# Side-chain swaps in a nanobody against an MSMEG_0570 family protein

The starting design is a 124-residue nanobody that rests its CDR2 and CDR3 loops against a largely helical face of its target, an MSMEG_0570 family nitrogen starvation response protein from Cytophagales.

Target sequence, possibly a single domain: MPETYVHIQWPDGRDETIYSPSSVIRTYFEPGTELNLPDFEQRCATALQHASRRVRETYGYECTAAMAEKHRMAAAIQAIRRTHPGPDESTVRILTIH

Starting nanobody: QVQLVESGGSLVQPGGSLRLSCAASGRTISDLVIGWFRQAPGKEREFVAAIIVRFGITNYADSAKGRFTLSRDNTKNTVYLQMNSLKPDDTAVYYCAAAEIDIDDYSEEEFKYWGQGTQVTVSS

Folding the sequences together gives this model.
Amino acid sequence: MPETYVHIQWPDGRDETIYSPSSVIRTYFEPGTELNLPDFEQRCATALQHASRRVRETYGYECTAAMAEKHRMAAAIQAIRRTHPGPDESTVRILTIH
Amino acid sequence: QVQLVESGGSLVQPGGSLRLSCAASGRTISDLVIGWFRQAPGKEREFVAAIIVRFGITNYADSAKGRFTLSRDNTKNTVYLQMNSLKPDDTAVYYCAAAEIDIDDYSEEEFKYWGQGTQVTVSS
Repeated sequence: MPETYVHIQWPDGRDETIYSPSSVIRTYFEPGTELNLPDFEQRCATALQHASRRVRETYGYECTAAMAEKHRMAAAIQAIRRTHPGPDESTVRILTIH
Repeated sequence: QVQLVESGGSLVQPGGSLRLSCAASGRTISDLVIGWFRQAPGKEREFVAAIIVRFGITNYADSAKGRFTLSRDNTKNTVYLQMNSLKPDDTAVYYCAAAEIDIDDYSEEEFKYWGQGTQVTVSS
């Protein structure tokens, strides 16, 4: 269950890294693709919830890092919505996954 | 509960094409992973392709890549498997199956609901 890092670019051009304690996040993202903000939002939340469940099933404890990352990403998306014109048509670019 | 009904299986010549349909009822396919498995006579049932319907994310077995294409029609609650360049080795009963969205792999054990199957025969 290797830790995985998803590098993205927000609609405002900032780069960011999503941390996942589980490689299951690779199921939800493909490098070189773009997602509109609502699609990215759903996919990101689902992926991190799935990663949290994988840690619980494997190690028997709740993974606070995955849930904290889910909250952090939700807040970042909300910030884009407040500041970017036409946020639901804006895109998040998936750069790399390691 | 989910009911799945496959259709579209037929006899075709090598090189031909078929489109299989998997119509679901009981739940929206948007909440599911829909997969196709096949079983040839005397062989174990094997994974062919699956779609995480909500996100449009597809995965294909090596034997299907480049020849088979999944698609979805949410208004008809149906997933399609377009099969092109069919070969005699593709002869099998094709089963539609459904799983929860957060499955870990595409093994049979992850799929809770199964259709009755549709026969595809590729013969000259």

Numbering is sequential along each chain, with no antibody scheme applied. In the binder's CDR2, F55 lies against target Y28, Q42, R43 and T46, while I57 meets Y28 and R43. In CDR3, D102 and D104 hydrogen-bond to target H50 and form salt bridges with target R53 and R54, respectively.

All structures and binding effects here are predictions from modelled interfaces, not measurements. Each trial makes swaps in the binder and is compared with the parent sequence, the best design so far.

## Trial 1: D104→E

What does D104→E do to predicted affinity for the target?

Result: It reduces it. The parent's aspartate pairs with target R54 and H50, close to the like-charged E57. Glutamate keeps the charge but reaches farther, which may fit poorly here. The variant has no reliable pose to confirm this.

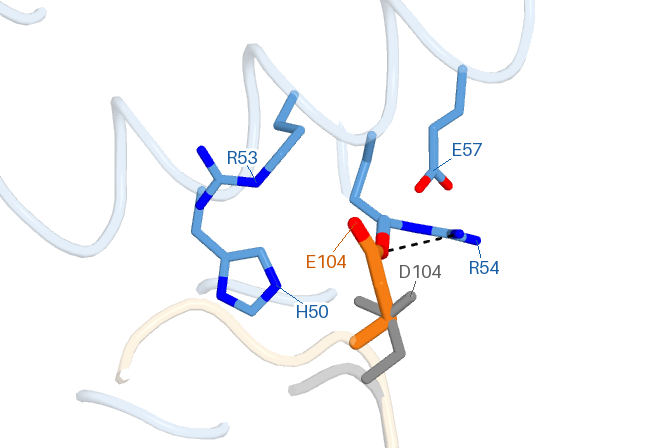
D104→E with the old side chain in gray, the new one in orange and target H50, R53, R54 and E57 in blue. Here and below, any dashes link polar atoms that lie close in one sampled model; the text follows the consensus of the predictions, so the two can differ.

## Trial 2: D102→G

Is D102→G expected to increase affinity?

Result: No, a decrease is expected. Glycine removes the side chain that rests on target H50 and bridges to R53. This parent may depend on those contacts, although the variant's placement is uncertain.

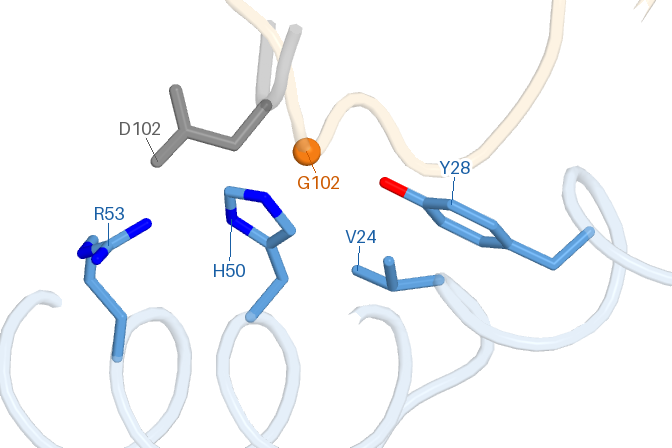
D102→G with target V24, Y28, H50 and R53.

## Trial 3: D104→E and S107→G

Is predicted binding impaired by D104→E with S107→G?

Result: Yes, it is impaired. Binder S107, in CDR3, has no lasting target contact, and glycine there fails to rescue the longer acid at 104. The model again finds no convincing pose.

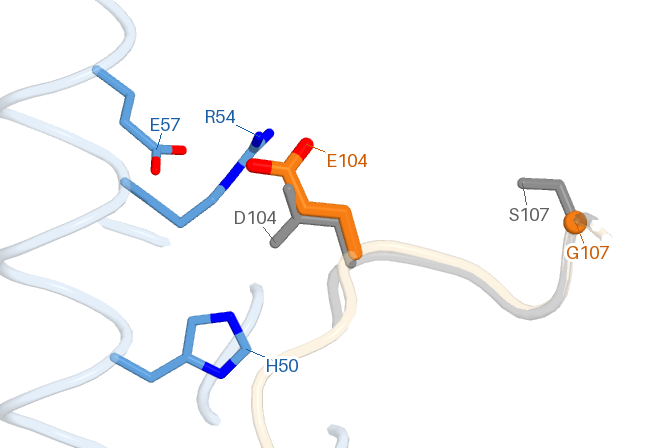
D104→E and S107→G laid onto the parent's pose, with target H50, R54 and E57.

## Trial 4: I52→A and I103→Y

Are I52→A and I103→Y together favourable for predicted binding?

Result: No, they are unfavourable. Binder I52 in CDR2 only grazes target T27, and I103 in CDR3 grazes H50. One side chain shrinks and the other grows, and with no dependable pose neither can be singled out.

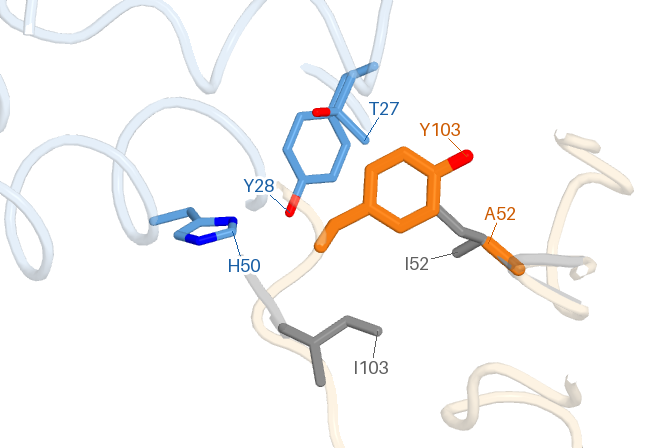
I52→A and I103→Y laid onto the parent's pose, with target T27, Y28 and H50.

## Trial 5: I52→M and I57→L

True or false: I52→M with I57→L would cost the binder some predicted binding.

Result: True, some is lost. Both CDR2 positions stay hydrophobic but lose isoleucine's branch near the backbone. Shape may therefore matter around target T27, Y28 and R43, though the new contacts are unresolved.

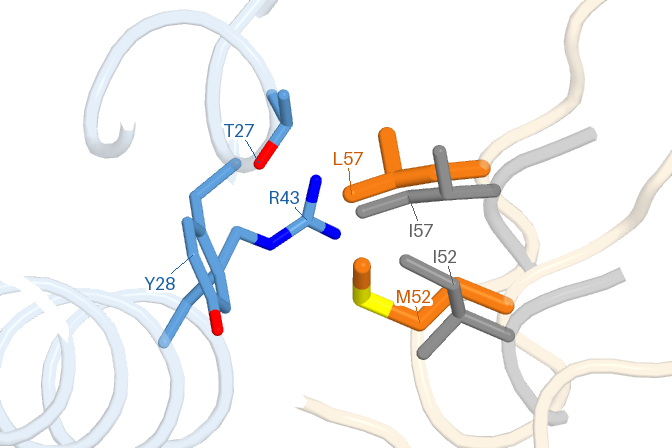
I52→M and I57→L with target T27, Y28 and R43.

## Trial 6: I101→E

What does I101→E do to modelled affinity?

Result: It raises it. Isoleucine at this CDR3 position hardly reaches target Y28. Glutamate makes a backbone hydrogen bond with Y28, and both leans on and hydrogen-bonds to H50, plausibly a better match for these polar rings.

The pose shifts. Binder I52 settles onto target T27 and Y28, and D102 onto target R54, while D102 loses its bond to H50 and D104 its packing on R54. This variant becomes the parent sequence.

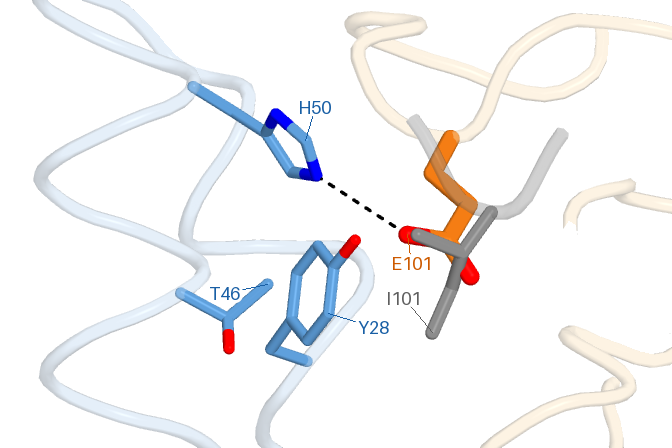
I101→E with target Y28, T46 and H50.

## Trial 7: E101→Q

Is E101→Q expected to increase affinity?

Result: No, it is expected to fall. Glutamine is similar in size and can still hydrogen-bond, yet gives no trustworthy pose. This suggests that the negative charge matters beside target H50.

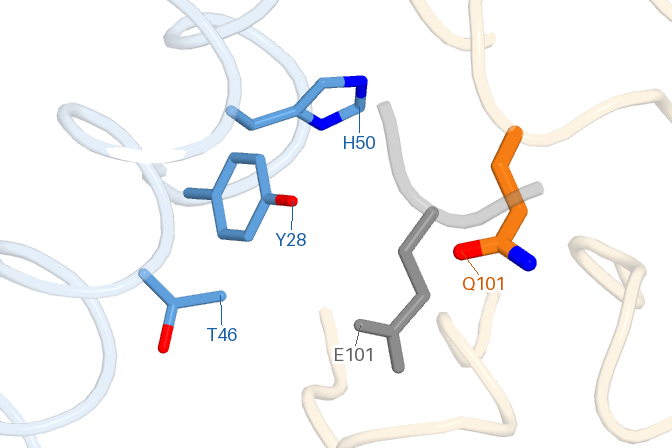
E101→Q with target Y28, T46 and H50.

## Trial 8: F55→K

Is modelled binding impaired by F55→K?

Result: Yes, severely. The parent's ring fits against target Y28, Q42, R43 and T46. Lysine gives up that flat surface and could bring positive charge near R43. The model cannot place this variant with confidence.

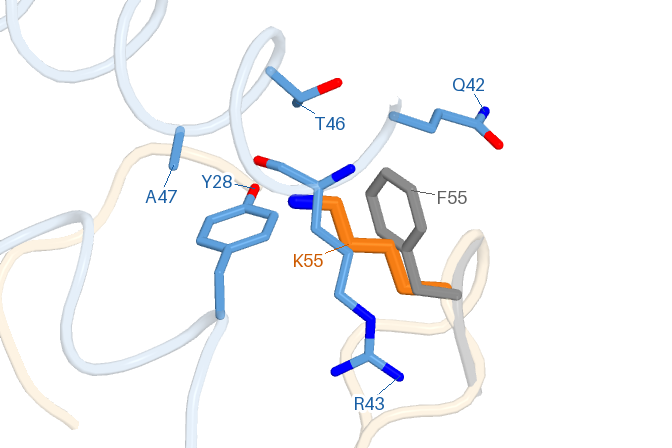
F55→K laid onto the parent's pose, with target Y28, Q42, R43, T46 and A47.

## Trial 9: I52→V and E101→Y

Is I52→V with E101→Y a favourable change for predicted binding?

Result: No, it is strongly unfavourable. Valine shortens the side chain lying on target T27 and Y28, while tyrosine replaces the acid beside H50 with a bulky ring. Either could contribute, and no clear pose emerges.

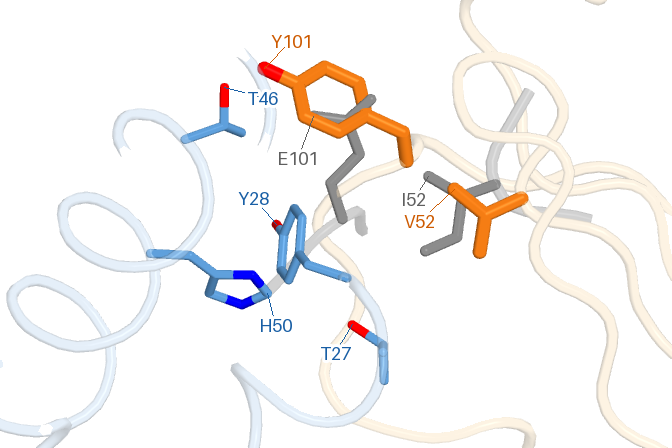
I52→V and E101→Y with target T27, Y28, T46 and H50.

## Trial 10: L32→Y and E101→I

True or false: L32→Y with E101→I would weaken predicted binding.

Result: True, it weakens. Binder position 32, in CDR1, makes no consistent contact with either side chain. The restored I101 only brushes target Y28 and H50, without glutamate's hydrogen bonds.

As the pose shifts, binder I52 loses its packing, although D102 gains backbone bonds with target H50 and R53. This largely reverses trial 6, making position 101 the likelier cause.

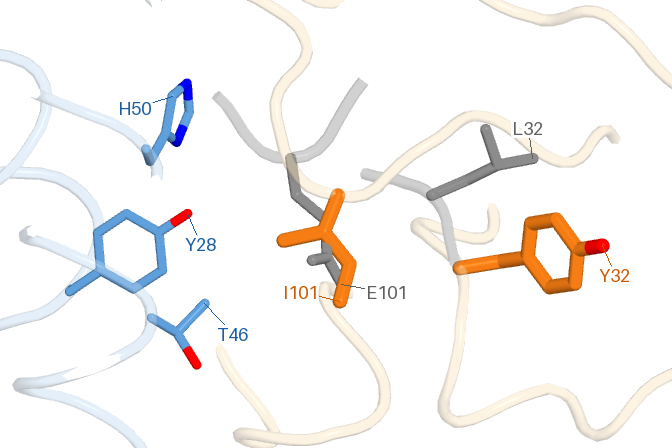
L32→Y and E101→I with target Y28, T46 and H50.

## Trial 11: I57→R

What does I57→R do to predicted affinity?

Result: It reduces it sharply. Isoleucine offers a compact nonpolar surface to target Y28 and R43. Arginine is longer and may repel R43, but its modelled position is too uncertain to tell.

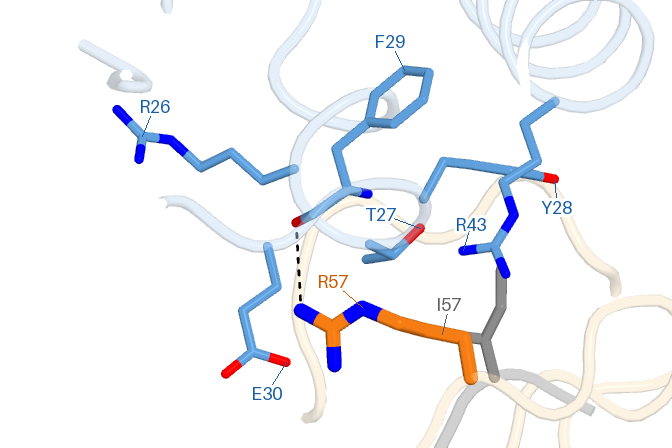
I57→R with target residues including T27, Y28, E30 and R43.

## Trial 12: F55→Q

Is F55→Q expected to increase affinity?

Result: No, a large decrease is expected. Like lysine, neutral glutamine yields no credible pose. Losing the ring against target Y28 and R43 therefore seems costly even without added positive charge.

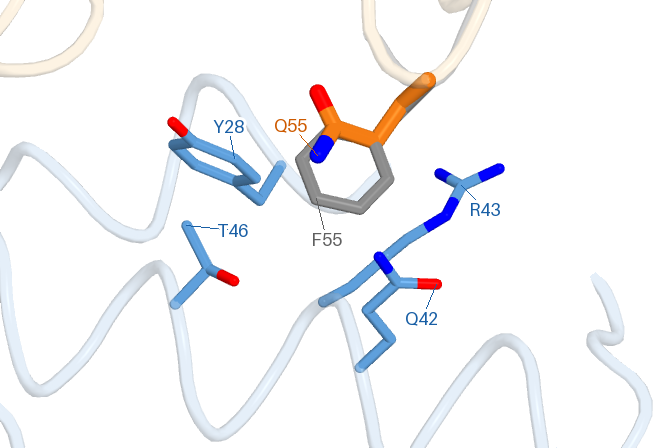
F55→Q laid onto the parent's pose, with target Y28, Q42, R43 and T46.

## Trial 13: R54→K and D102→G

Is predicted binding impaired by the binder swaps R54→K and D102→G?

Result: Not at all; it is greatly enhanced. Binder position 54, in CDR2, stays peripheral: arginine skims target T46, and lysine skims Q42 and T46. In this parent, D102 contacts target H50 and R54 but sits near the like-charged E57. Glycine removes that acid and only lightly touches V24, Y28, H50 and R54.

Binder D104 gains a backbone bond with target S23, while E101 loses its hydrogen bonds. Charge relief and a more flexible loop may help, but D102→G alone hurt the starting design, and neither swap is isolated here. Both enter the parent sequence.

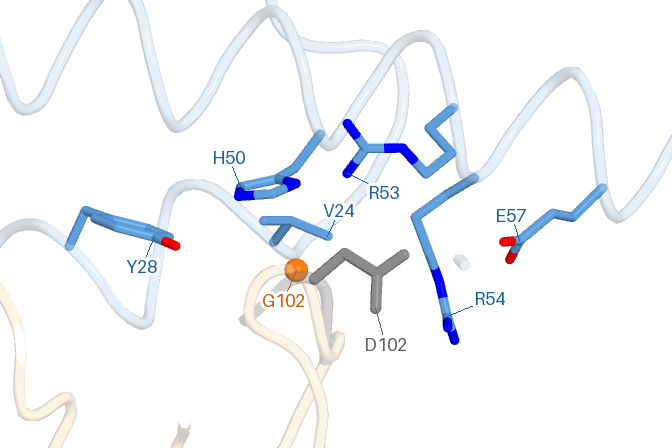
D102→G with target V24, Y28, H50, R53, R54 and E57.

## Trial 14: I52→P

Is I52→P favourable for modelled binding?

Result: No, it is highly unfavourable. Isoleucine covers target T27 and Y28, whereas proline scarcely meets T27. Binder I57 also parts from target R43, and binder Y106 from T27, despite a new backbone bond between F55 and R43. The short, rigid ring probably disturbs packing beyond its own position.

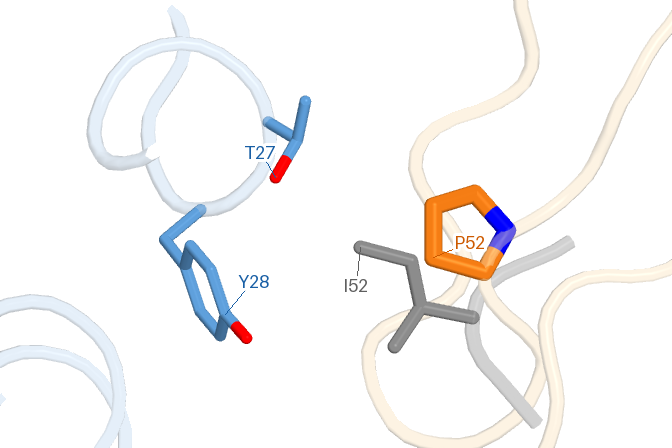
I52→P with target T27 and Y28.

## Trial 15: D104→P

True or false: D104→P would cost the binder some predicted binding.

Result: True, and the loss is large. Proline nestles against target S23, V24 and T27 but gives up the backbone bond with S23 and the salt bridge to R54. Binder Y106 leaves T27, and binder K112 approaches the like-charged target R53. The new packing and a backbone bond from G102 to target Y28 apparently cannot compensate.

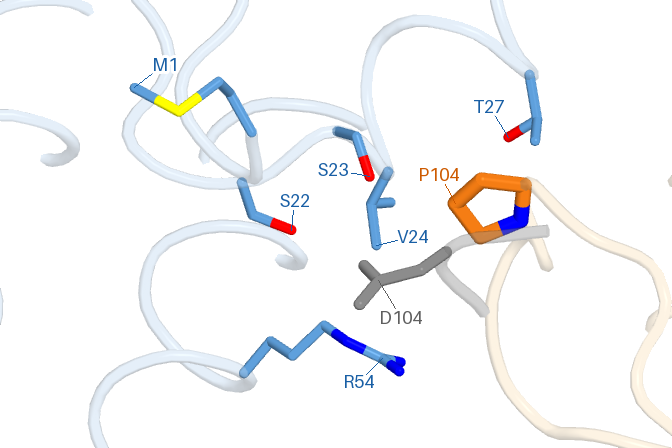
D104→P with target residues including S23, V24, T27 and R54.

## Trial 16: F55→W

What does F55→W do to computed affinity?

Result: It lowers it. Tryptophan keeps the contact with target Q42 but loses Y28, R43 and T46, while binder D104 gains a hydrogen bond to target S22. The larger ring seems to fit this site less well.

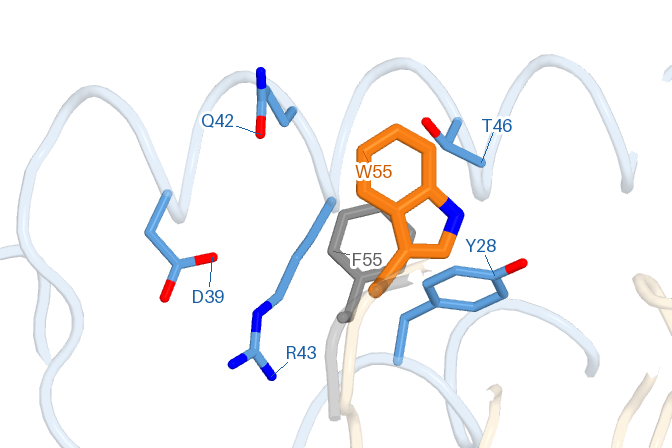
F55→W with target Y28, D39, Q42, R43 and T46.

## Trial 17: D104→E

Is D104→E expected to increase the affinity of the current parent sequence?

Result: Yes, an increase is expected. Glutamate loses the backbone bond with target S23 but keeps the R54 salt bridge and adds packing against M1, V24 and R54. Binder G102 gains a backbone bond with target R54.

The same swap hurt the starting design, so the extra reach probably pays only after the intervening swaps have changed the loop's setting. It is carried forward.

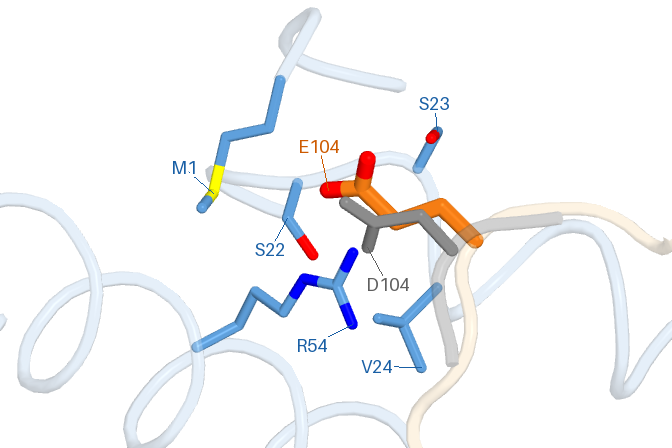
D104→E with target M1, S22, S23, V24 and R54.

## The final design

The best design overall carries R54→K, I101→E, D102→G and D104→E. It has a confidently modelled interface and is predicted to bind far better than the start.

Final sequence: QVQLVESGGSLVQPGGSLRLSCAASGRTISDLVIGWFRQAPGKEREFVAAIIVKFGITNYADSAKGRFTLSRDNTKNTVYLQMNSLKPDDTAVYYCAAAEEGIEDYSEEEFKYWGQGTQVTVSS

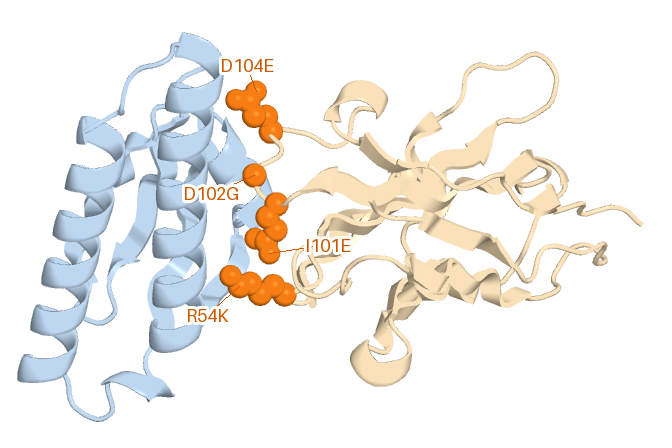
The whole final complex, with the target pale blue, the binder pale orange and side chains that differ from the start as orange spheres.

## What this target wants from a binder

The predictions favour closely fitted hydrophobic side chains in CDR2: I52 on target T27 and Y28, I57 on Y28 and R43, and F55 across Y28, Q42, R43 and T46. Binder Y106 adds packing on T27 from CDR3.

Elsewhere in CDR3, they favour well-placed acids. In the final model, E101 hydrogen-bonds to target Y28, rests on H50 and makes a backbone bond with R53. Binder E104 and E110 form salt bridges with target R54, though E110 is never varied. Glycine at 102 and glutamate at 104 are favoured only alongside the other retained swaps.

The predictions argue against proline at binder positions 52 or 104, arginine at 57, losing the charge at 101, and replacing F55 with either a polar side chain or a larger ring.